Our target was a putative beta-lactamase-inhibitor-like, PepSY-like domain-containing protein from Chryseobacterium. The site lay toward its amino terminus, where a helical surface adjoins stretches of loop.

The target sequence was: MKYSITPINLNDMVNWNLISSRAIRKNIVGYITRHYPCVVVDSIEKTKTAYKINLLNDLKLIFTTNGSFVKSSF

The starting binder was a nanobody with this sequence: QVQLQESGGGLVQPGGSLRLSCAASGTDSDLYAVGWYRQAPGKERELVASIVGDDIIRYAESVEGRFTISRDNVKNTLYLQMNSLKPEDTAMYYCRDHLDDSWGQGTQVTVSS

In silico complex, binder last:
Amino acid sequence: MKYSITPINLNDMVNWNLISSRAIRKNIVGYITRHYPCVVVDSIEKTKTAYKINLLNDLKLIFTTNGSFVKSSF
Amino acid sequence: QVQLQESGGGLVQPGGSLRLSCAASGTDSDLYAVGWYRQAPGKERELVASIVGDDIIRYAESVEGRFTISRDNVKNTLYLQMNSLKPEDTAMYYCRDHLDDSWGQGTQVTVSS
């Protein structure tokens, strides 16, 4: 592929429905859009207490299960 | 669950224009992360344009400068203004809500002399 960059959700293989609430998905996408507008989401993981969003630049974003940002790490 | 319905497709000559609409219904139909995709016969579905959050907009290179995506959050409607249409723009056009991973049924655009 020669050109266009995907939108912020960013990789069609990412399953945003792992996060069951639309409001929480919106909050997380909104955070990523504001703070990392050019960075592609690689994958999403859910634990009992958190959502972990892995970005393609190896940054990891941790959100609570209610969608509040907790921390970032490499 | 959001439901999406495309309209505005049709037959148009090369160089012509069309405006596609995608009406969102259902609860929480805010069109926060949305896009237009197209699929021509025998080809893979491809992104045409997207708009996310506070107007983060992206276009496929093949349509940049000719197509304009926009969103009306009062009417919960996504638009695609298509100008300078070419035969290679012929495809079924779909709108997609990325948050719910929901698709419309599509609207056909045919560009032919």
């Amino acid at each position: 592929m020669k050109y266009s960059i995907t939108p912020i959700n960013l990789n069609d293989m990412v399953n945003w429905n792992l996060i069951s609430s639309r409001a929480i998905r919106k909050n997380i996408v909104g955070y990523i859009t504001r703070h990392y507008p050019c960075v592609v989401v690689d994958s999403i993981e859910k634990t009992k207490t958190a959502y972990k969003i892995n970005l393609l630049n190896d940054l990891k974003l941790i959100f609570t299960t209610n969608g509040s940002f907790v921390k970032s790490s490499f | 669950q959001v439901q999406l319905q495309e309209s505005g497709g049709g037959l148009v000559q090369p160089g012509g224009s069309l405006r596609l609409s995608c009406a969102a219904s259902g609860t929480d139909s805010d069109l926060y992360a949305v896009g237009w995709y197209r699929q021509a016969p025998g080809k893979e579905r491809e992104l045409v344009a997207s708009i996310v959050g506070d107007d983060i907009i992206r276009y496929a290179e093949s349509v940049e400068g000719r197509f304009t995506i926009s969103r009306d959050n009062v009417k919960n409607t996504l638009y695609l203004q298509m100008n300078s249409l070419k035969p290679e723009d012929t495809a079924m056009y779909y709108c997609r809500d990325h948050l719910d991973d929901s698709w419309g049924q599509g609207t056909q655009v045919t560009v032919s002399s």

All structures and binding outcomes here were computed, and none was measured. Residues are numbered sequentially along each chain, not by an antibody scheme.

Trial 1 changed the binder's alanine 33 to tryptophan, in CDR1, and ranked far better than the start. Alanine had made no consistent contact, whereas tryptophan lay against the target's Leu10, Trp16 and Val29. The binder shifted and gave up a few contacts elsewhere, but covering this hydrophobic patch with a large ring probably outweighed them. This became the running best.

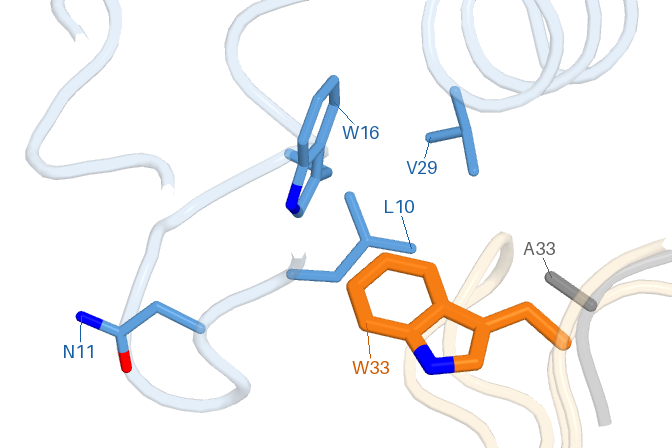
Alanine 33 to tryptophan, with the old side chain in gray, the new one in orange, and target Leu10, Trp16 and Val29 in blue. The close-ups each come from a single predicted structure, whose polar contacts are dashed; the text counts only contacts that most of the models share.

Trial 2 combined aspartate 30 to tryptophan, serine 50 to leucine and isoleucine 56 to threonine, and ranked about level with the running best. In CDR1, position 30 traded salt bridges to the target's Arg22 and Lys26 for packing against both and Ala23. In CDR2, Leu50 reached target Ile8, while position 56 lost target Thr33. Gains and losses may have cancelled, and nothing was kept.

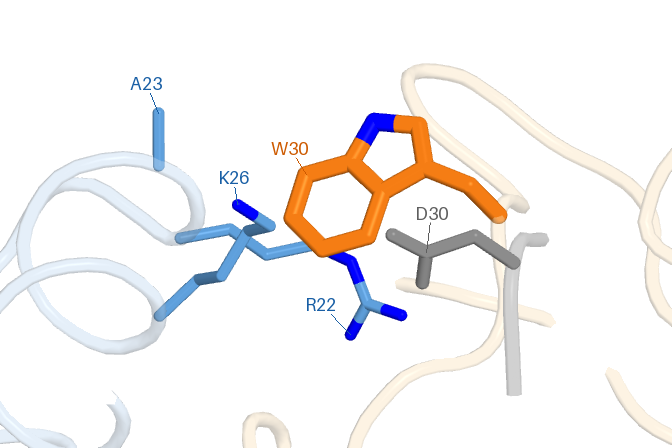
Aspartate 30 to tryptophan, beside target Arg22, Ala23 and Lys26.

In trial 3, tyrosine 32 to methionine, valine 52 to tyrosine and leucine 99 to tryptophan were together predicted to be severely damaging. Tyr32 had rested on target Lys26, Val52 on target Thr33, and Leu99, in CDR3, on target Arg22, Arg25 and Lys26. The variant could not be placed reliably, so there were no new contacts to explain the loss.

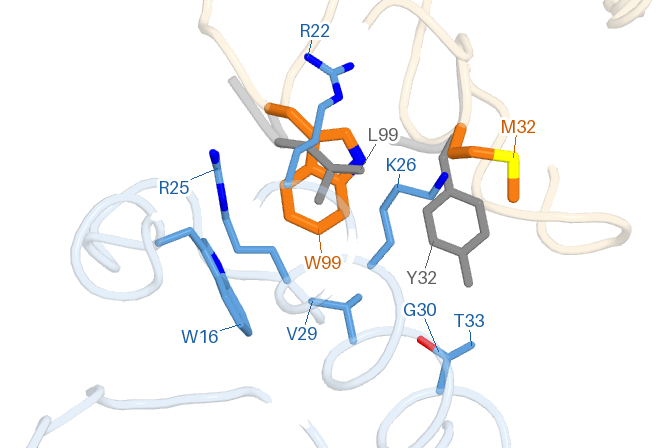
Leucine 99 to tryptophan and tyrosine 32 to methionine, near target Arg22, Arg25, Lys26 and Val29.

Trial 4 made aspartate 28 to tyrosine, isoleucine 57 to leucine and arginine 96 to histidine, and was inferior by the score. Position 28 kept its packing and backbone hydrogen bond with target Arg22. Position 57 grazed target Ile5 instead of Tyr3, and position 96 lost a faint contact with target Asp12. These small differences did not clearly explain the decline.

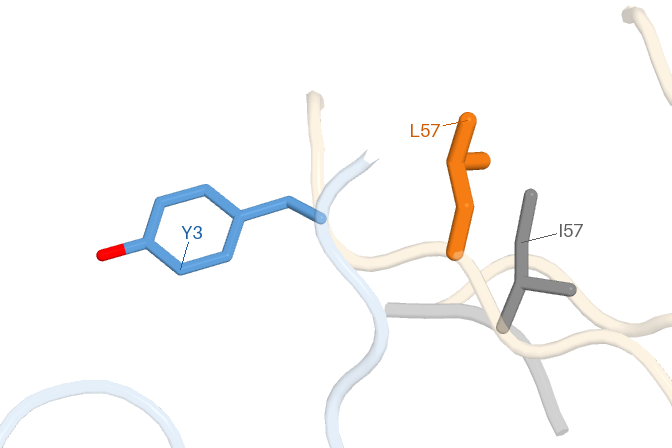
Isoleucine 57 to leucine, with target Tyr3.

Trial 5, serine 50 to leucine alone, was predicted to be tolerated, without benefit. Unlike serine, leucine packed against target Asn9, and the binder's Tyr32 picked up target Gly30. The added contacts apparently counted for little, and the running best stood.

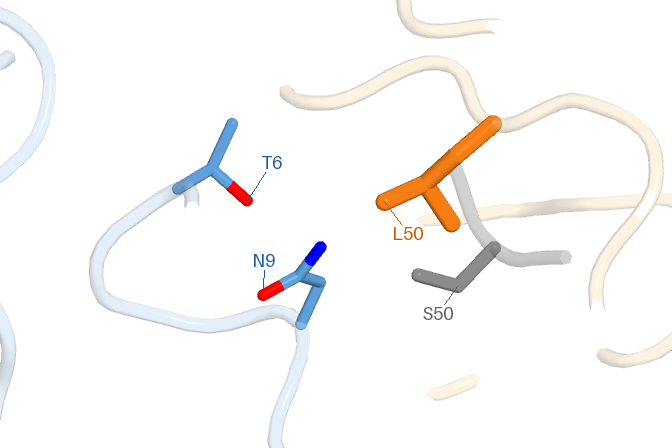
Serine 50 to leucine, near target Thr6 and Asn9.

Trial 6 joined aspartate 30 to tryptophan and serine 50 to leucine with tyrosine 59 to lysine, and ranked better. Trp30 again replaced salt bridges with packing across target Arg22, Ala23 and Lys26, plausible because long basic side chains offer a ring plenty of surface. Leu50 only brushed target Leu10, and Lys59 sat near the like-charged target Lys2, where tyrosine had made no lasting contact. Compared with trial 2, this design both retained Ile56 and added Lys59, so no single mutation could take the credit. All three were carried forward.

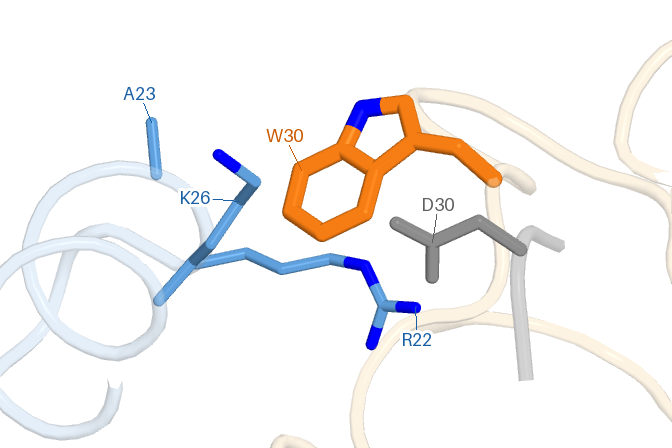
Aspartate 30 to tryptophan, with target Arg22, Ala23 and Lys26.

Trial 7 introduced tyrosine 32 to leucine, arginine 58 to glutamine and arginine 96 to lysine, and ranked worse than the new running best. Leu32 preserved the packing against target Lys26 and Val29. However, Gln58 only skimmed the loop where arginine had leaned on target Ile5, and Lys96 lost a salt bridge to target Asp12. The binder's Trp30 also lost some packing, and any of these changes could have contributed.

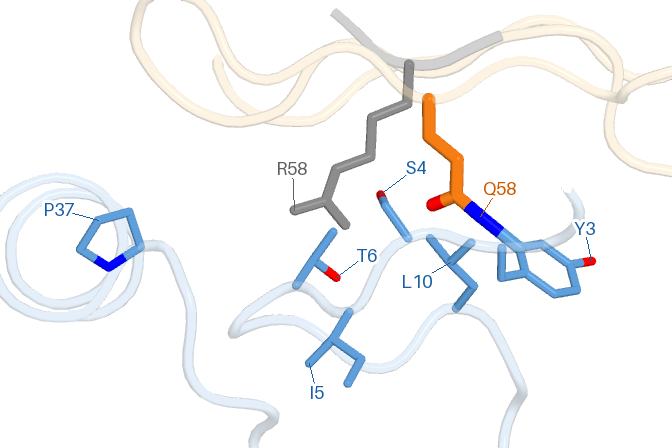
Arginine 58 to glutamine, near target Tyr3, Ser4, Ile5 and Thr6.

Trial 8, with aspartate 28 to glutamate, isoleucine 57 to leucine and leucine 99 to glutamate, was far inferior by the score. No trustworthy pose emerged. Of the replaced residues, Leu99 had been the most engaged, packing along the target helix and making a backbone hydrogen bond with its Arg25. Despite the surrounding positive charge, that spot may need a nonpolar side chain, though the other mutations clouded the inference.

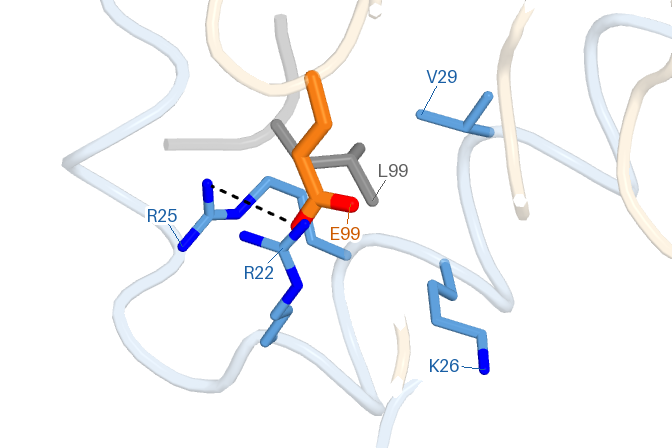
Leucine 99 to glutamate, with target Arg22, Arg25, Lys26 and Val29.

Trial 9 brought aspartate 28 to glycine, arginine 58 to leucine and leucine 99 to tryptophan, and ranked far worse. The original residues had contacted the target's helix and its Ile5, but the variant's placement was uncertain. Tryptophan may have been too bulky at position 99, although it again came with other mutations.

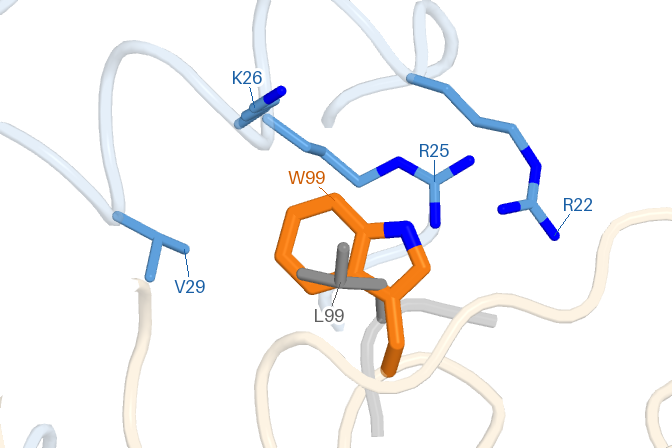
Leucine 99 to tryptophan, with target Arg22, Arg25, Lys26 and Val29.

In trial 10, aspartate 101 to methionine, in CDR3, was predicted to be advantageous. Aspartate had hardly reached target Asn17, while methionine settled against target Asn15 and Trp16. The pose shifted, bringing the binder's Trp33, Arg45 and Leu50 onto the target's Ile5, Leu10 and Pro7, respectively. A flexible, nonpolar side chain probably suited the surface around target Trp16 better than a short charged one. This became the running best.

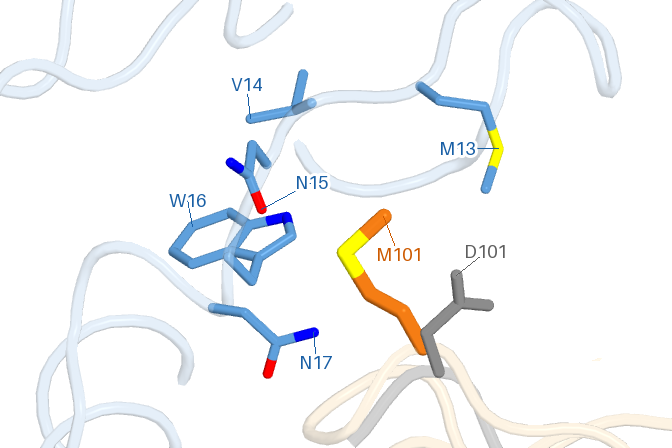
Aspartate 101 to methionine, beside target Asn15, Trp16 and Asn17.

Trial 11 combined leucine 50 to histidine, isoleucine 57 to phenylalanine and aspartate 100 to tyrosine, and ranked far worse. Leu50 had covered target Pro7, and Ile57 target Tyr3 and Ile5, while Asp100, in CDR3, had formed salt bridges with target Arg22 and Arg25. With no dependable pose for the variant, losing that charge pairing was only one possible cause.

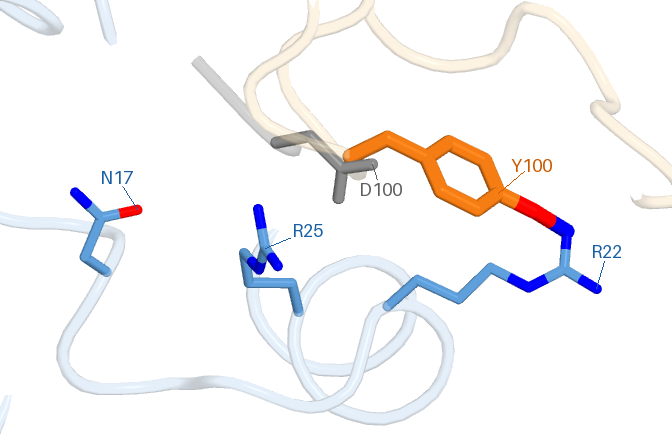
Aspartate 100 to tyrosine, with target Asn17, Arg22 and Arg25.

Trial 12 made leucine 31 to glutamate, arginine 96 to lysine and aspartate 100 to serine, a set predicted to be highly damaging. Again the binder had no reliable placement. Its Leu31 and Arg96 had made only glancing contacts, so suspicion fell on the loss of Asp100 and its salt bridges, without proof.

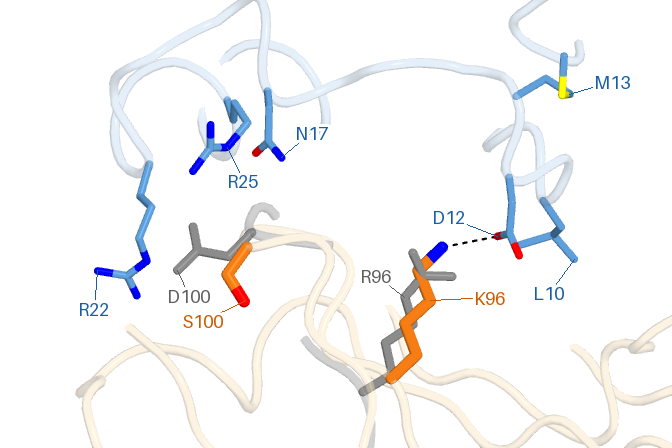
Aspartate 100 to serine and arginine 96 to lysine, near target Leu10, Asp12, Arg22 and Arg25.

Trial 13 changed only isoleucine 57 to leucine, in CDR2, and was inferior by the score. Packing against target Tyr3 and Ile5 gave way to a marginal contact with Pro7, and the binder's framework residues Tyr37 and Arg45 lost target Leu10. Since the two side chains are the same size, the position of the branch probably mattered.

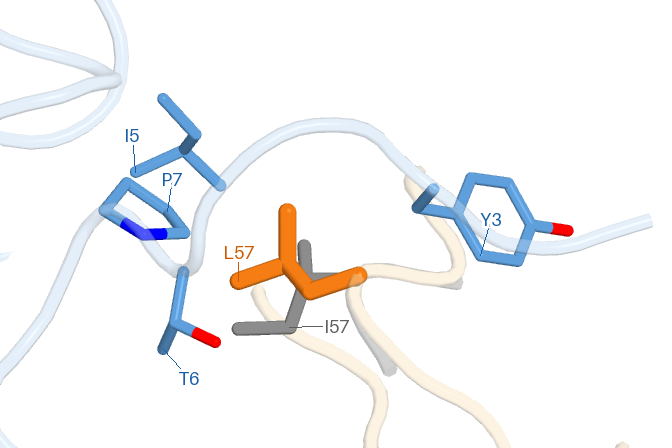
Isoleucine 57 to leucine, beside target Tyr3, Ile5 and Pro7.

Trial 14 introduced tryptophan 30 to aspartate, tyrosine 32 to phenylalanine and tryptophan 33 to alanine, and ranked far worse. Asp30 recovered its salt bridges to target Arg22 and Lys26, and Phe32 still lay against that lysine. But Ala33 lost the packing with target Ile5, Trp16 and Val29, and the binder moved. The restored charge pairs apparently could not compensate.

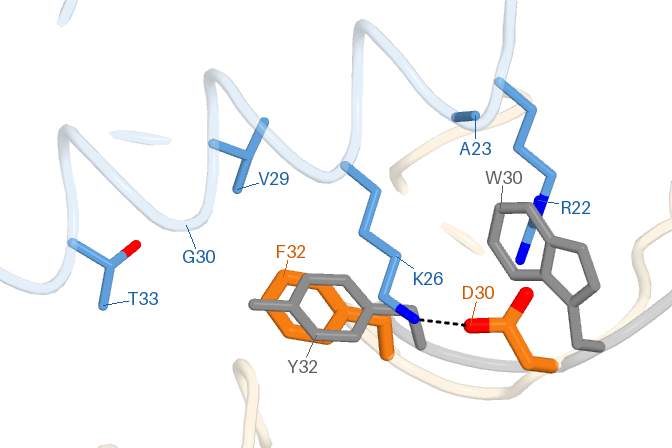
Tryptophan 30 to aspartate and tyrosine 32 to phenylalanine, near target Arg22, Lys26, Val29 and Gly30.

In trial 15, tryptophan 33 to alanine by itself was predicted to be severely damaging. Of that position's hydrophobic contacts, only a light touch on target Val29 remained, and the pose shifted. This mirrored trial 1 and supported the idea that the large ring anchored the interface.

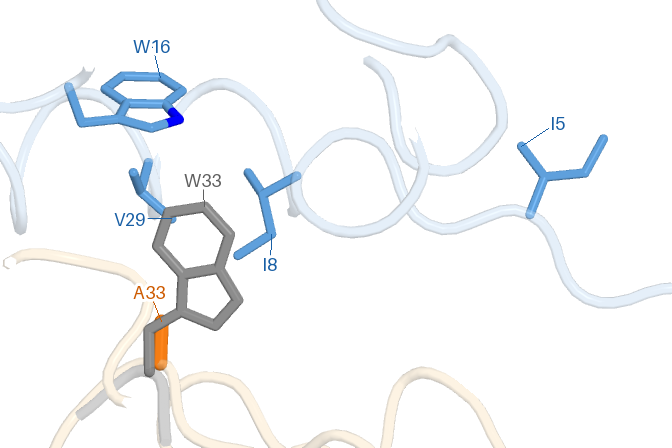
Tryptophan 33 to alanine, with target Ile5, Trp16 and Val29.

Trial 16, histidine 98 to threonine in CDR3, was far inferior by the score. Histidine had merely grazed target Pro7 and Trp16, and threonine grazed target Asp12, so direct contacts did not explain the size of the drop. The binder shifted and its Tyr37 and Arg45 left target Leu10, suggesting that histidine might help shape the loop.

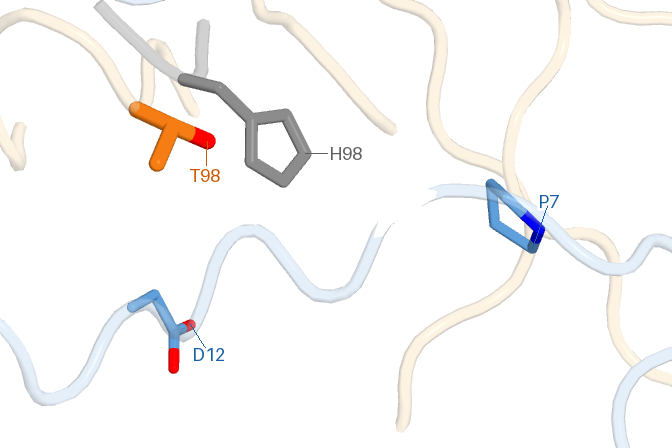
Histidine 98 to threonine, near target Pro7 and Asp12.

Trial 17 changed aspartate 100 to leucine and ranked far worse. Aspartate had paired with target Arg22 and Arg25 and made a backbone hydrogen bond with target Asn17, whereas the variant found no convincing pose. This time the mutation stood alone. Leucine, tyrosine and serine all lack the negative charge, making its loss a likely common cause.

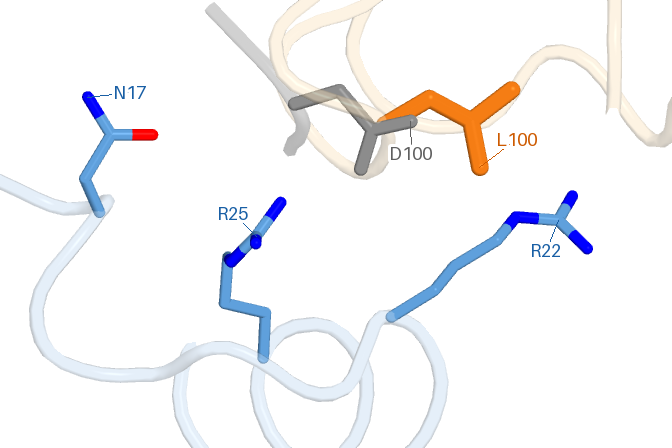
Aspartate 100 to leucine, with target Asn17, Arg22 and Arg25.

The overall best was the design from trial 10, which ranked far better than the start and had a confidently predicted interface. It carried aspartate 30 to tryptophan, alanine 33 to tryptophan, serine 50 to leucine, tyrosine 59 to lysine and aspartate 101 to methionine.

Its sequence was: QVQLQESGGGLVQPGGSLRLSCAASGTDSWLYWVGWYRQAPGKERELVALIVGDDIIRKAESVEGRFTISRDNVKNTLYLQMNSLKPEDTAMYYCRDHLDMSWGQGTQVTVSS

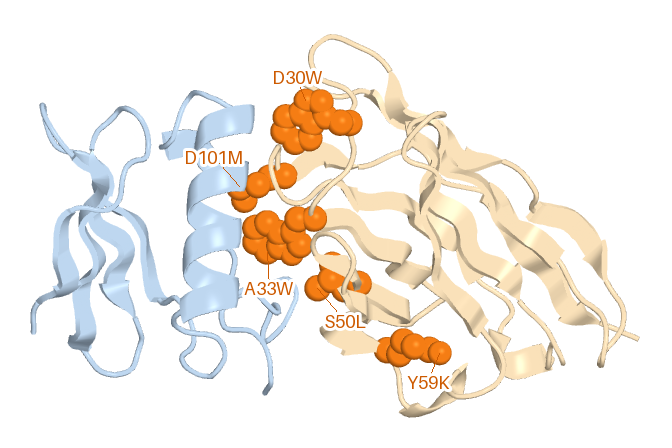
The whole final complex, with the target in pale blue, the binder in pale orange and the side chains that differ from the start as orange spheres.

So what did this target want from a binder? The predictions favored hydrophobic packing alongside one well-placed negative charge. On the binder, that meant a large aromatic ring at position 33 against target Ile5, Trp16 and Val29, methionine at 101 beside target Trp16, isoleucine at 57 against target Tyr3 and Ile5, and aspartate at 100 paired with target Arg22 and Arg25. The binder's Leu99 and Trp30 covered the helix, although the evidence for both came only from combined mutations.

The predictions argued against shrinking Trp33, removing the charge of Asp100 or swapping Ile57 for leucine, and every design with tryptophan or glutamate at 99 fared badly. They also favored keeping His98, a reminder that a binder residue with little direct contact may still be costly to change.